Client: Which surface of the target does the binder cover?

Consultant: The target is a bacterial response regulator, and the binder, a nanobody, covers a patch of helix and neighbouring loops that mixes hydrophobic and charged side chains. Every structure and outcome here is computed, with no experiment behind it.

Client: The target sequence is: MIKRILVIDDDEAIRKVFLLALEGTSFQVDTVSSGEKGIEMVQEQSYDLIYIDLKMPGMNGVDTLKKIRKINPDIPVYIITAYYGEFADQLTKAQADGLNFELMMKPLTMDQIVCLTRGILEGSTLY

The starting binder is: EVKLVESGGGLVQPGGSLRLSCAASGSTSNFLLMGWYRQTPGKQRDLVADIVYYKYITYGDSVKGRFTISRDNTKNTVYLQMNSLKPEDTAVYYCYGLDDFSEHYWGQGTQVTVSS

Backbone model:
């Protein structure tokens, strides 16, 4: 069964980096430019892993995840963030309130994207 | 402070060639992507070419087969070889970079003019 990944990031260059990092894998990668479109994609098909950029115009990554969790409580989700991002308090509060997600910390590398994705979707891999 | 500095622009006759260079200066940065955009008066910047890392390349449709992008990661430098230049290639060419913290960088631009 083909594993499906959704990348939600308003930055076209970042979406391109994910597509190119994962092109050598067997995974199907869909990208969308907004939280709203990401929610629509999750309603329309199943995903095995979701990456969400934290800082997006309109609906940010935490708000996007809250709505996705109403559709599917269990999909692995990684929110992409800088260590000292402006949303640190919101992330801490969301986790304290039981919102289920992990963090993918900048700086981003192509090796990090591939290694993390394979580790999640193909079983345990050392970080 | 990281700066992108373009060079190599100028005036050239139709059918000619130019090579643009762009170097990152300042503190070290790891660029995921570097590339070139161009802008004519009254229009938005259009992608000319970009390169992810040093091998995954995208070209704008109007430059395919004529322009070649390359990158030297050891010098944090990107190049644009422009061959078979046409008057419609006249524009300000901007260097662009995306670092591994998702920060965007733009150069000041260099004028390329293709005219008889």
């Amino acid at each position: 069964m083909i594993k499906r990944i959704l990348v939600i990031d308003d930055d076209e260059a970042i979406r391109k980096v994910f597509l190119l990092a994962l092109e050598g894998t067997s995974f199907q990668v869909d990208t969308v430019s907004s939280g709203e479109k990401g929610i629509e994609m999750v309603q329309e098909q199943s995903y095995d892993l979701i990456y969400i950029d934290l800082k997006m115009p309109g609906m940010n990554g935490v708000d996007t995840l809250k709505k996705i969790r109403k559709i599917n409580p269990d999909i692995p989700v990684y929110i992409i963030t800088a260590y000292y991002g402006e949303f640190a308090d919101q992330l801490t509060k969301a986790q304290a309130d039981g919102l289920n997600f992990e963090l993918m910390m900048k700086p981003l590398t192509m090796d990090q994207i591939v290694c993390l994705t394979r580790g999640i979707l193909e079983g345990s891999t050392l970080y | 402070e990281v700066k992108l500095v373009e060079s190599g622009g100028g005036l050239v006759q139709p059918g000619g060639s130019l090579r643009l260079s762009c170097a990152a200066s300042g503190s070290t940065s790891n660029f995921l992507l570097m590339g070139w955009y161009r802008q004519t008066p009254g229009k938005q910047r259009d992608l000319v070419a970009d390169i992810v890392y040093y091998k995954y390349i995208t070209y704008g449709d109007s430059v395919k087969g004529r322009f070649t992008i390359s990158r030297d990661n050891t010098k944090n430098t990107v190049y644009l070889q422009m061959n078979s230049l046409k008057p419609e290639d006249t524009a300000v060419y901007y260097c662009y970079g995306l670092d591994d913290f998702s920060e965007h960088y733009w150069g000041q631009g260099t004028q390329v003019t293709v005219s008889s």

Consultant: Numbering runs sequentially along each chain, without an antibody scheme. The binder's CDR1 meets target A13 and V17, CDR2 meets K16, L20, E23 and M110, and CDR3 reaches D11, A13, I14 and K106 to L108. Each design is compared with the parent sequence, the best so far.

Client: In what direction, if any, would L32F move binding?

Consultant: Sharply downward, by prediction. Binder L32 in CDR1 rests against target V17, and with phenylalanine no reliable complex emerges. The ring may be too bulky there.

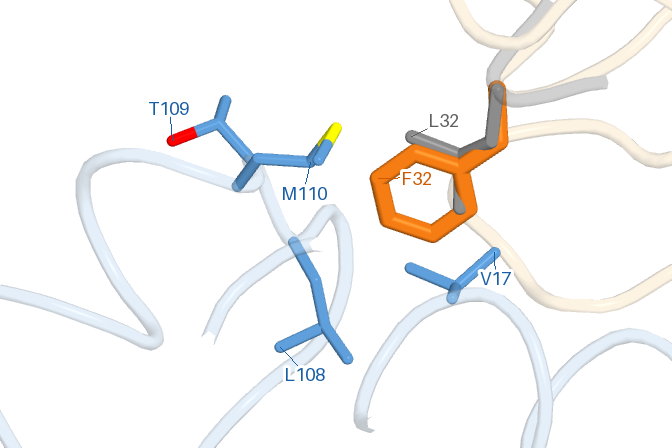
L32F near target V17, L108, T109 and M110, with the old side chain gray, the new one orange and target residues blue. The close-ups each come from a single predicted structure, whose polar contacts are dashed; the discussion ignores those that don't recur across predictions.

Client: True or false: T58L would boost affinity.

Consultant: True, predicted affinity goes up. Binder T58 in CDR2 only grazes target K16, and leucine has no consistent contact, though binder L33 now meets K16. The benefit may be indirect. This becomes the parent sequence.

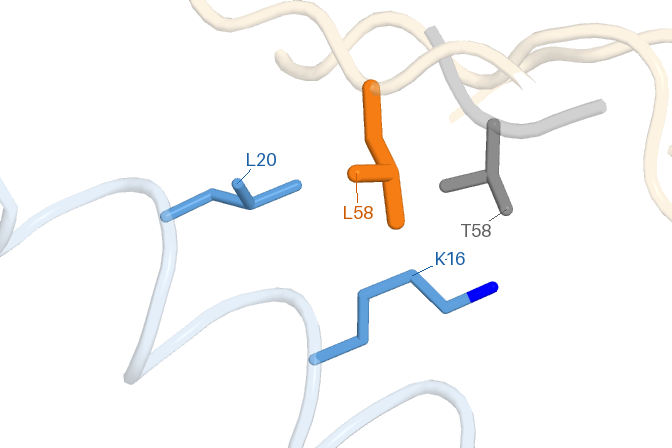
T58L beside target K16 and L20.

Client: What's the binding verdict on F101Y?

Consultant: Indifferent: no real change is predicted. Either ring at this CDR3 position lies against target K106 and P107. Tyrosine also reaches target A82, to no evident benefit, so the parent sequence stays.

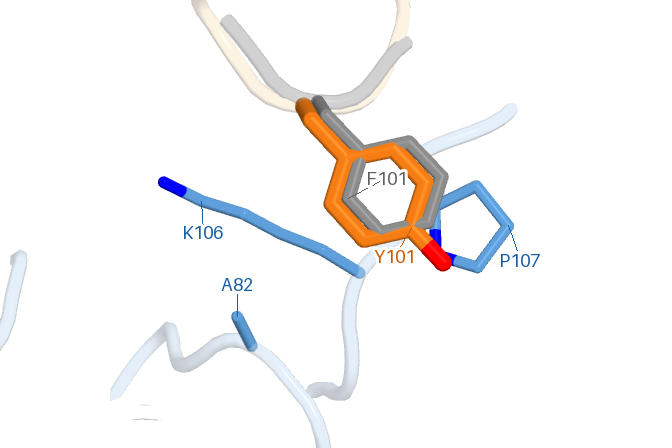
F101Y with target A82, K106 and P107.

Client: Rate L33D as positive, negative or null for affinity.

Consultant: Strongly negative, most likely. Binder L33 in CDR1 sits against target K16 and V17, and aspartate leaves no dependable binding mode. Even beside a lysine, a short charged group probably cannot replace that hydrophobic contact.

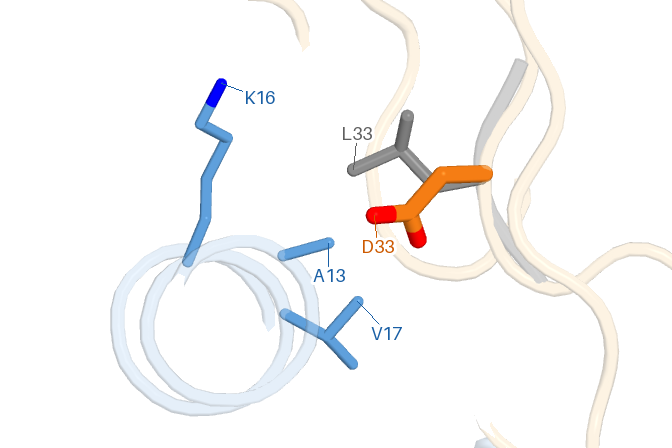
L33D overlaid on the parent's pose, near target A13, K16 and V17.

Client: Does Y56R+D100G+F101Y reduce the binder's hold?

Consultant: No, the predicted hold becomes firmer. In CDR2, R56 keeps tyrosine's contact with target L20 but loses M110. In CDR3, G100 gives up target P107 while retaining the backbone hydrogen bond to L108, and Y101 stays against K106 and P107. Binder L32 gains target T109. F101Y was neutral alone, which points toward the other changes, but neither is isolated. All three enter the parent sequence.

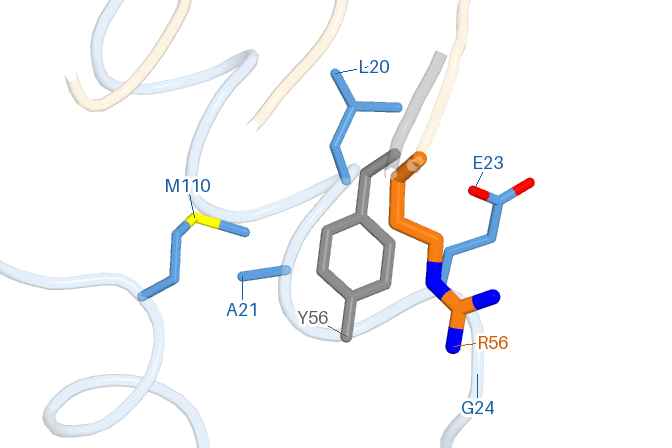
Y56R among target L20, A21, E23, G24 and M110.

Client: Which way would H104Y move binding?

Consultant: Steeply downward, the predictions say. Binder H104 in CDR3 hydrogen-bonds to target D11, and tyrosine yields no trustworthy complex. The longer side chain may fit poorly there.

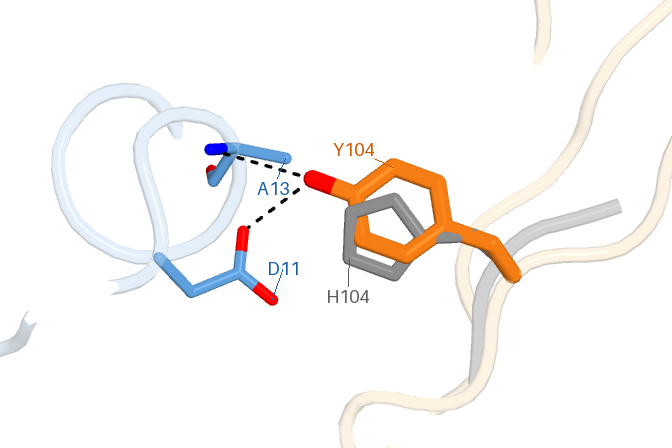
H104Y near target D11 and A13.

Client: True or false: Y101A+H104W would raise affinity.

Consultant: False; expected affinity drops greatly, and the binder finds no convincing placement. Alanine removes the ring lying against target K106 and P107, while tryptophan replaces D11's histidine partner with something much larger. Either could be responsible.

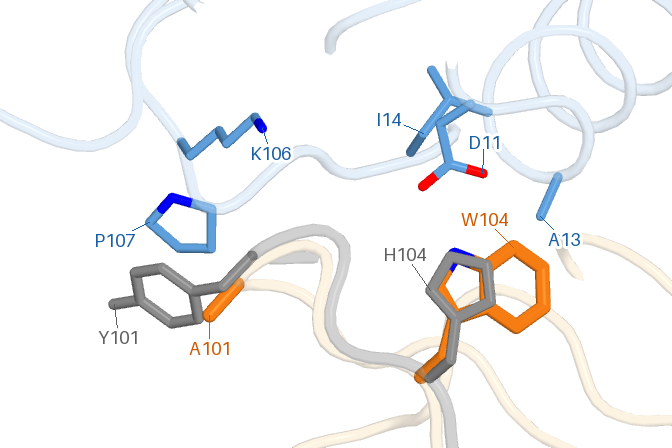
Y101A+H104W overlaid on the parent's pose, with target D11, A13, I14, K106 and P107.

Client: What's the verdict on G100M?

Consultant: Unfavorable: much weaker predicted binding. Methionine keeps the backbone bond to target L108 and adds contact with P107, and binder H104 presses closer to D11. However, binder L32 loses target L108 and binder L33 loses K16. The long side chain may shift the binder at CDR1's expense.

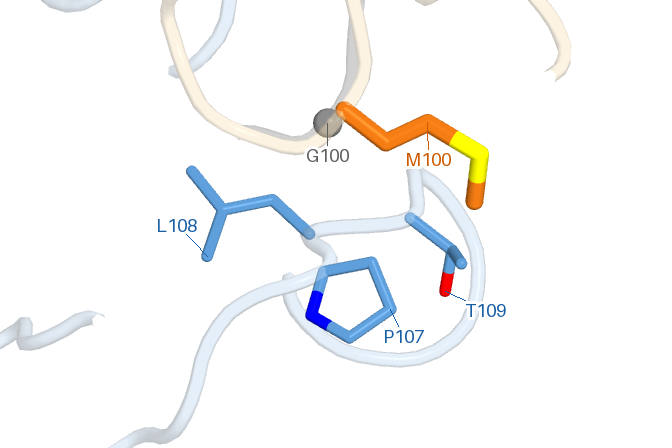
G100M beside target P107, L108 and T109.

Client: Is Y96N positive, negative or null?

Consultant: Negative, most likely. Binder Y96, at the base of CDR3, just brushes target A13, and asparagine makes no lasting contact. So small a loss explains little; the ring might support the loop itself.

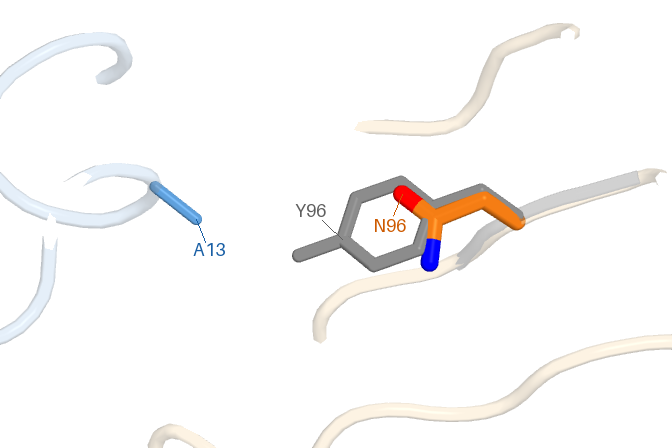
Y96N near target A13.

Client: Does K55R+I57P loosen the hold?

Consultant: No, the modelled hold becomes far firmer. Neither original CDR2 residue touches the target consistently. R55 now hydrogen-bonds to the backbone of target L20 and A21 and lies against both and M110. Arginine suits this, with a hydrocarbon stem for packing and a tip that donates hydrogen bonds. Binder R56 gains a salt bridge to target E23, while binder Y37 loses a hydrogen bond to K16. P57 stays off the target but may shape the loop, so the credit cannot be divided. Both join the parent sequence.

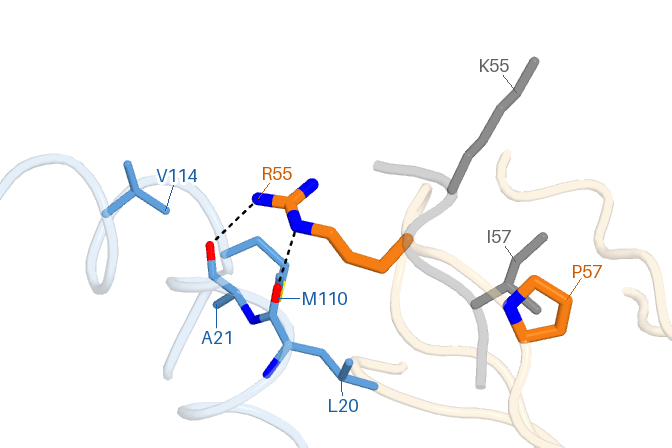
K55R+I57P with target L20, A21, M110 and V114.

Client: Where would H104Y move binding in this parent sequence?

Consultant: Downward, as computed. This time tyrosine keeps the hydrogen bond to target D11 and rests against D11 and A13. Those contacts don't explain the decline, but both results suggest that histidine's compact ring fits better.

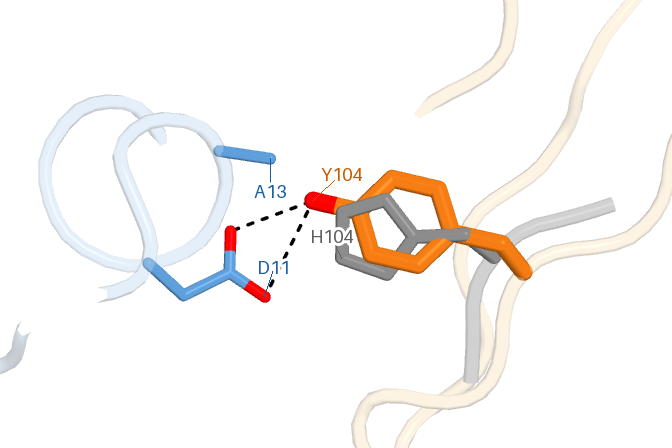
H104Y beside target D11 and A13.

Client: True or false: T28I+L33I+H104F would improve affinity.

Consultant: False; predicted affinity falls steeply, with no credible complex. Binder T28 in CDR1 has no regular target contact to lose. Isoleucine reshapes the side chain that meets target K16, and phenylalanine cannot hydrogen-bond to D11. This design cannot separate their effects.

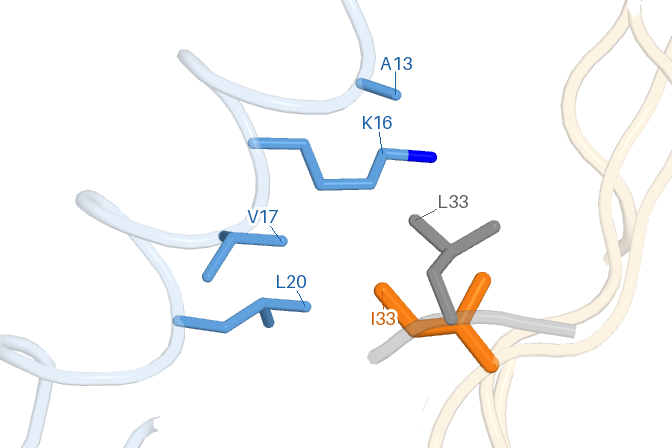
L33I near target A13, K16, V17 and L20.

Client: And the verdict on T28I alone?

Consultant: Indifferent: predicted binding is about the same. Neither side chain engages the target, which suggests that the previous loss comes from L33I, H104F or both. The parent sequence keeps threonine.

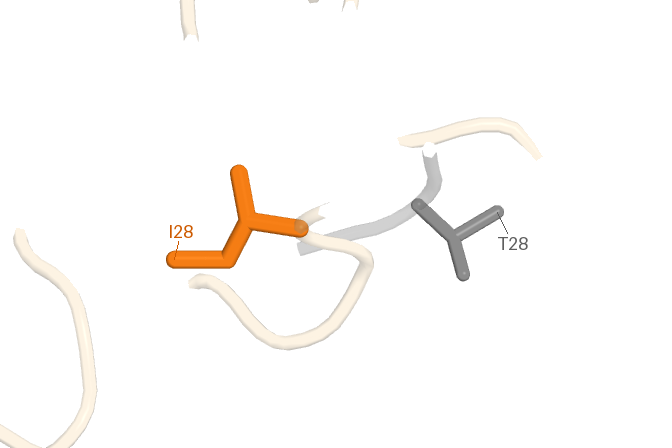
T28I, with no target residue close enough to draw.

Client: How would you rate R55E for affinity?

Consultant: Negative, most likely. Glutamate loses arginine's contacts with target L20, A21 and M110, and its carboxylate cannot donate hydrogen bonds to backbone carbonyls. Binder V52 also loses target V17, and binder L58 loses L20. With P57 still present, this supports a role for arginine itself.

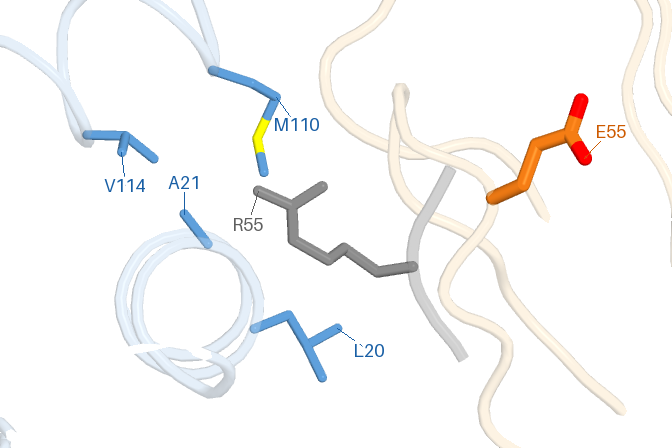
R55E with target L20, A21, M110 and V114.

Client: Does Y54D weaken the hold?

Consultant: No, the hold is predicted to become firmer. Neither residue at this CDR2 position has a stable target contact, so the interface offers no explanation. Aspartate might favor the loop's shape. The change is kept.

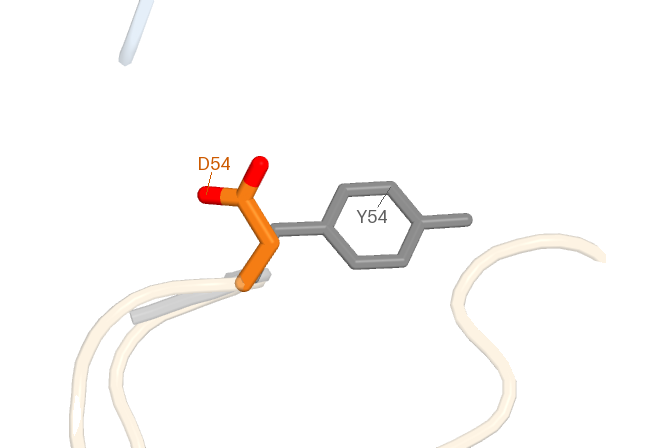
Y54D, with no target residue near enough to show.

Client: Which design is best overall?

Consultant: That one, carrying Y54D+K55R+Y56R+I57P+T58L+D100G+F101Y. Its interface is modelled with confidence, and its predicted binding is far better than the starting binder's.

Its sequence is: EVKLVESGGGLVQPGGSLRLSCAASGSTSNFLLMGWYRQTPGKQRDLVADIVYDRRPLYGDSVKGRFTISRDNTKNTVYLQMNSLKPEDTAVYYCYGLDGYSEHYWGQGTQVTVSS

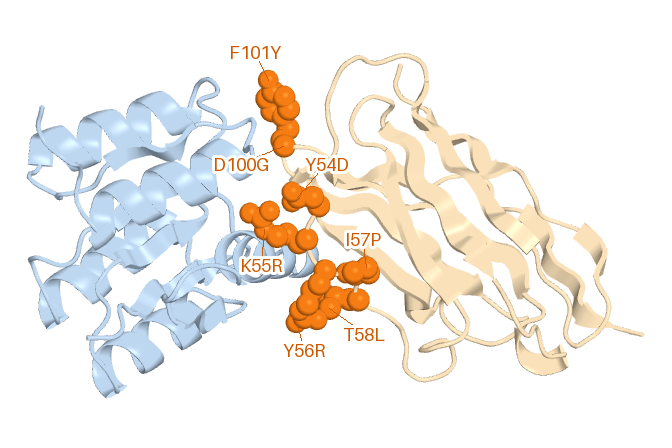
The final complex, with the target pale blue, the binder pale orange and side chains that differ from the start as orange spheres.

Client: What does this target want from a binder?

Consultant: The predictions favor hydrophobic cover with well-placed polar partners. Binder L32, L33, V52, Y53, L58 and L98 cover target A13, I14, K16, V17, L20 and M110. Binder D50 pairs with target K16, R56 with E23, and R55 with the backbone of L20 and A21.

In CDR3, they favor glycine at 100, whose backbone bonds to target L108, and either phenylalanine or tyrosine at 101 against K106 and P107. Binder S102 hydrogen-bonds to K106, and histidine is preferred at 104 for D11. Away from direct contact, they favor keeping Y96 and placing aspartate at 54.

They argue against phenylalanine at 32, acidic residues at 33 or 55, methionine at 100 and larger rings at 104, even where the change adds contacts.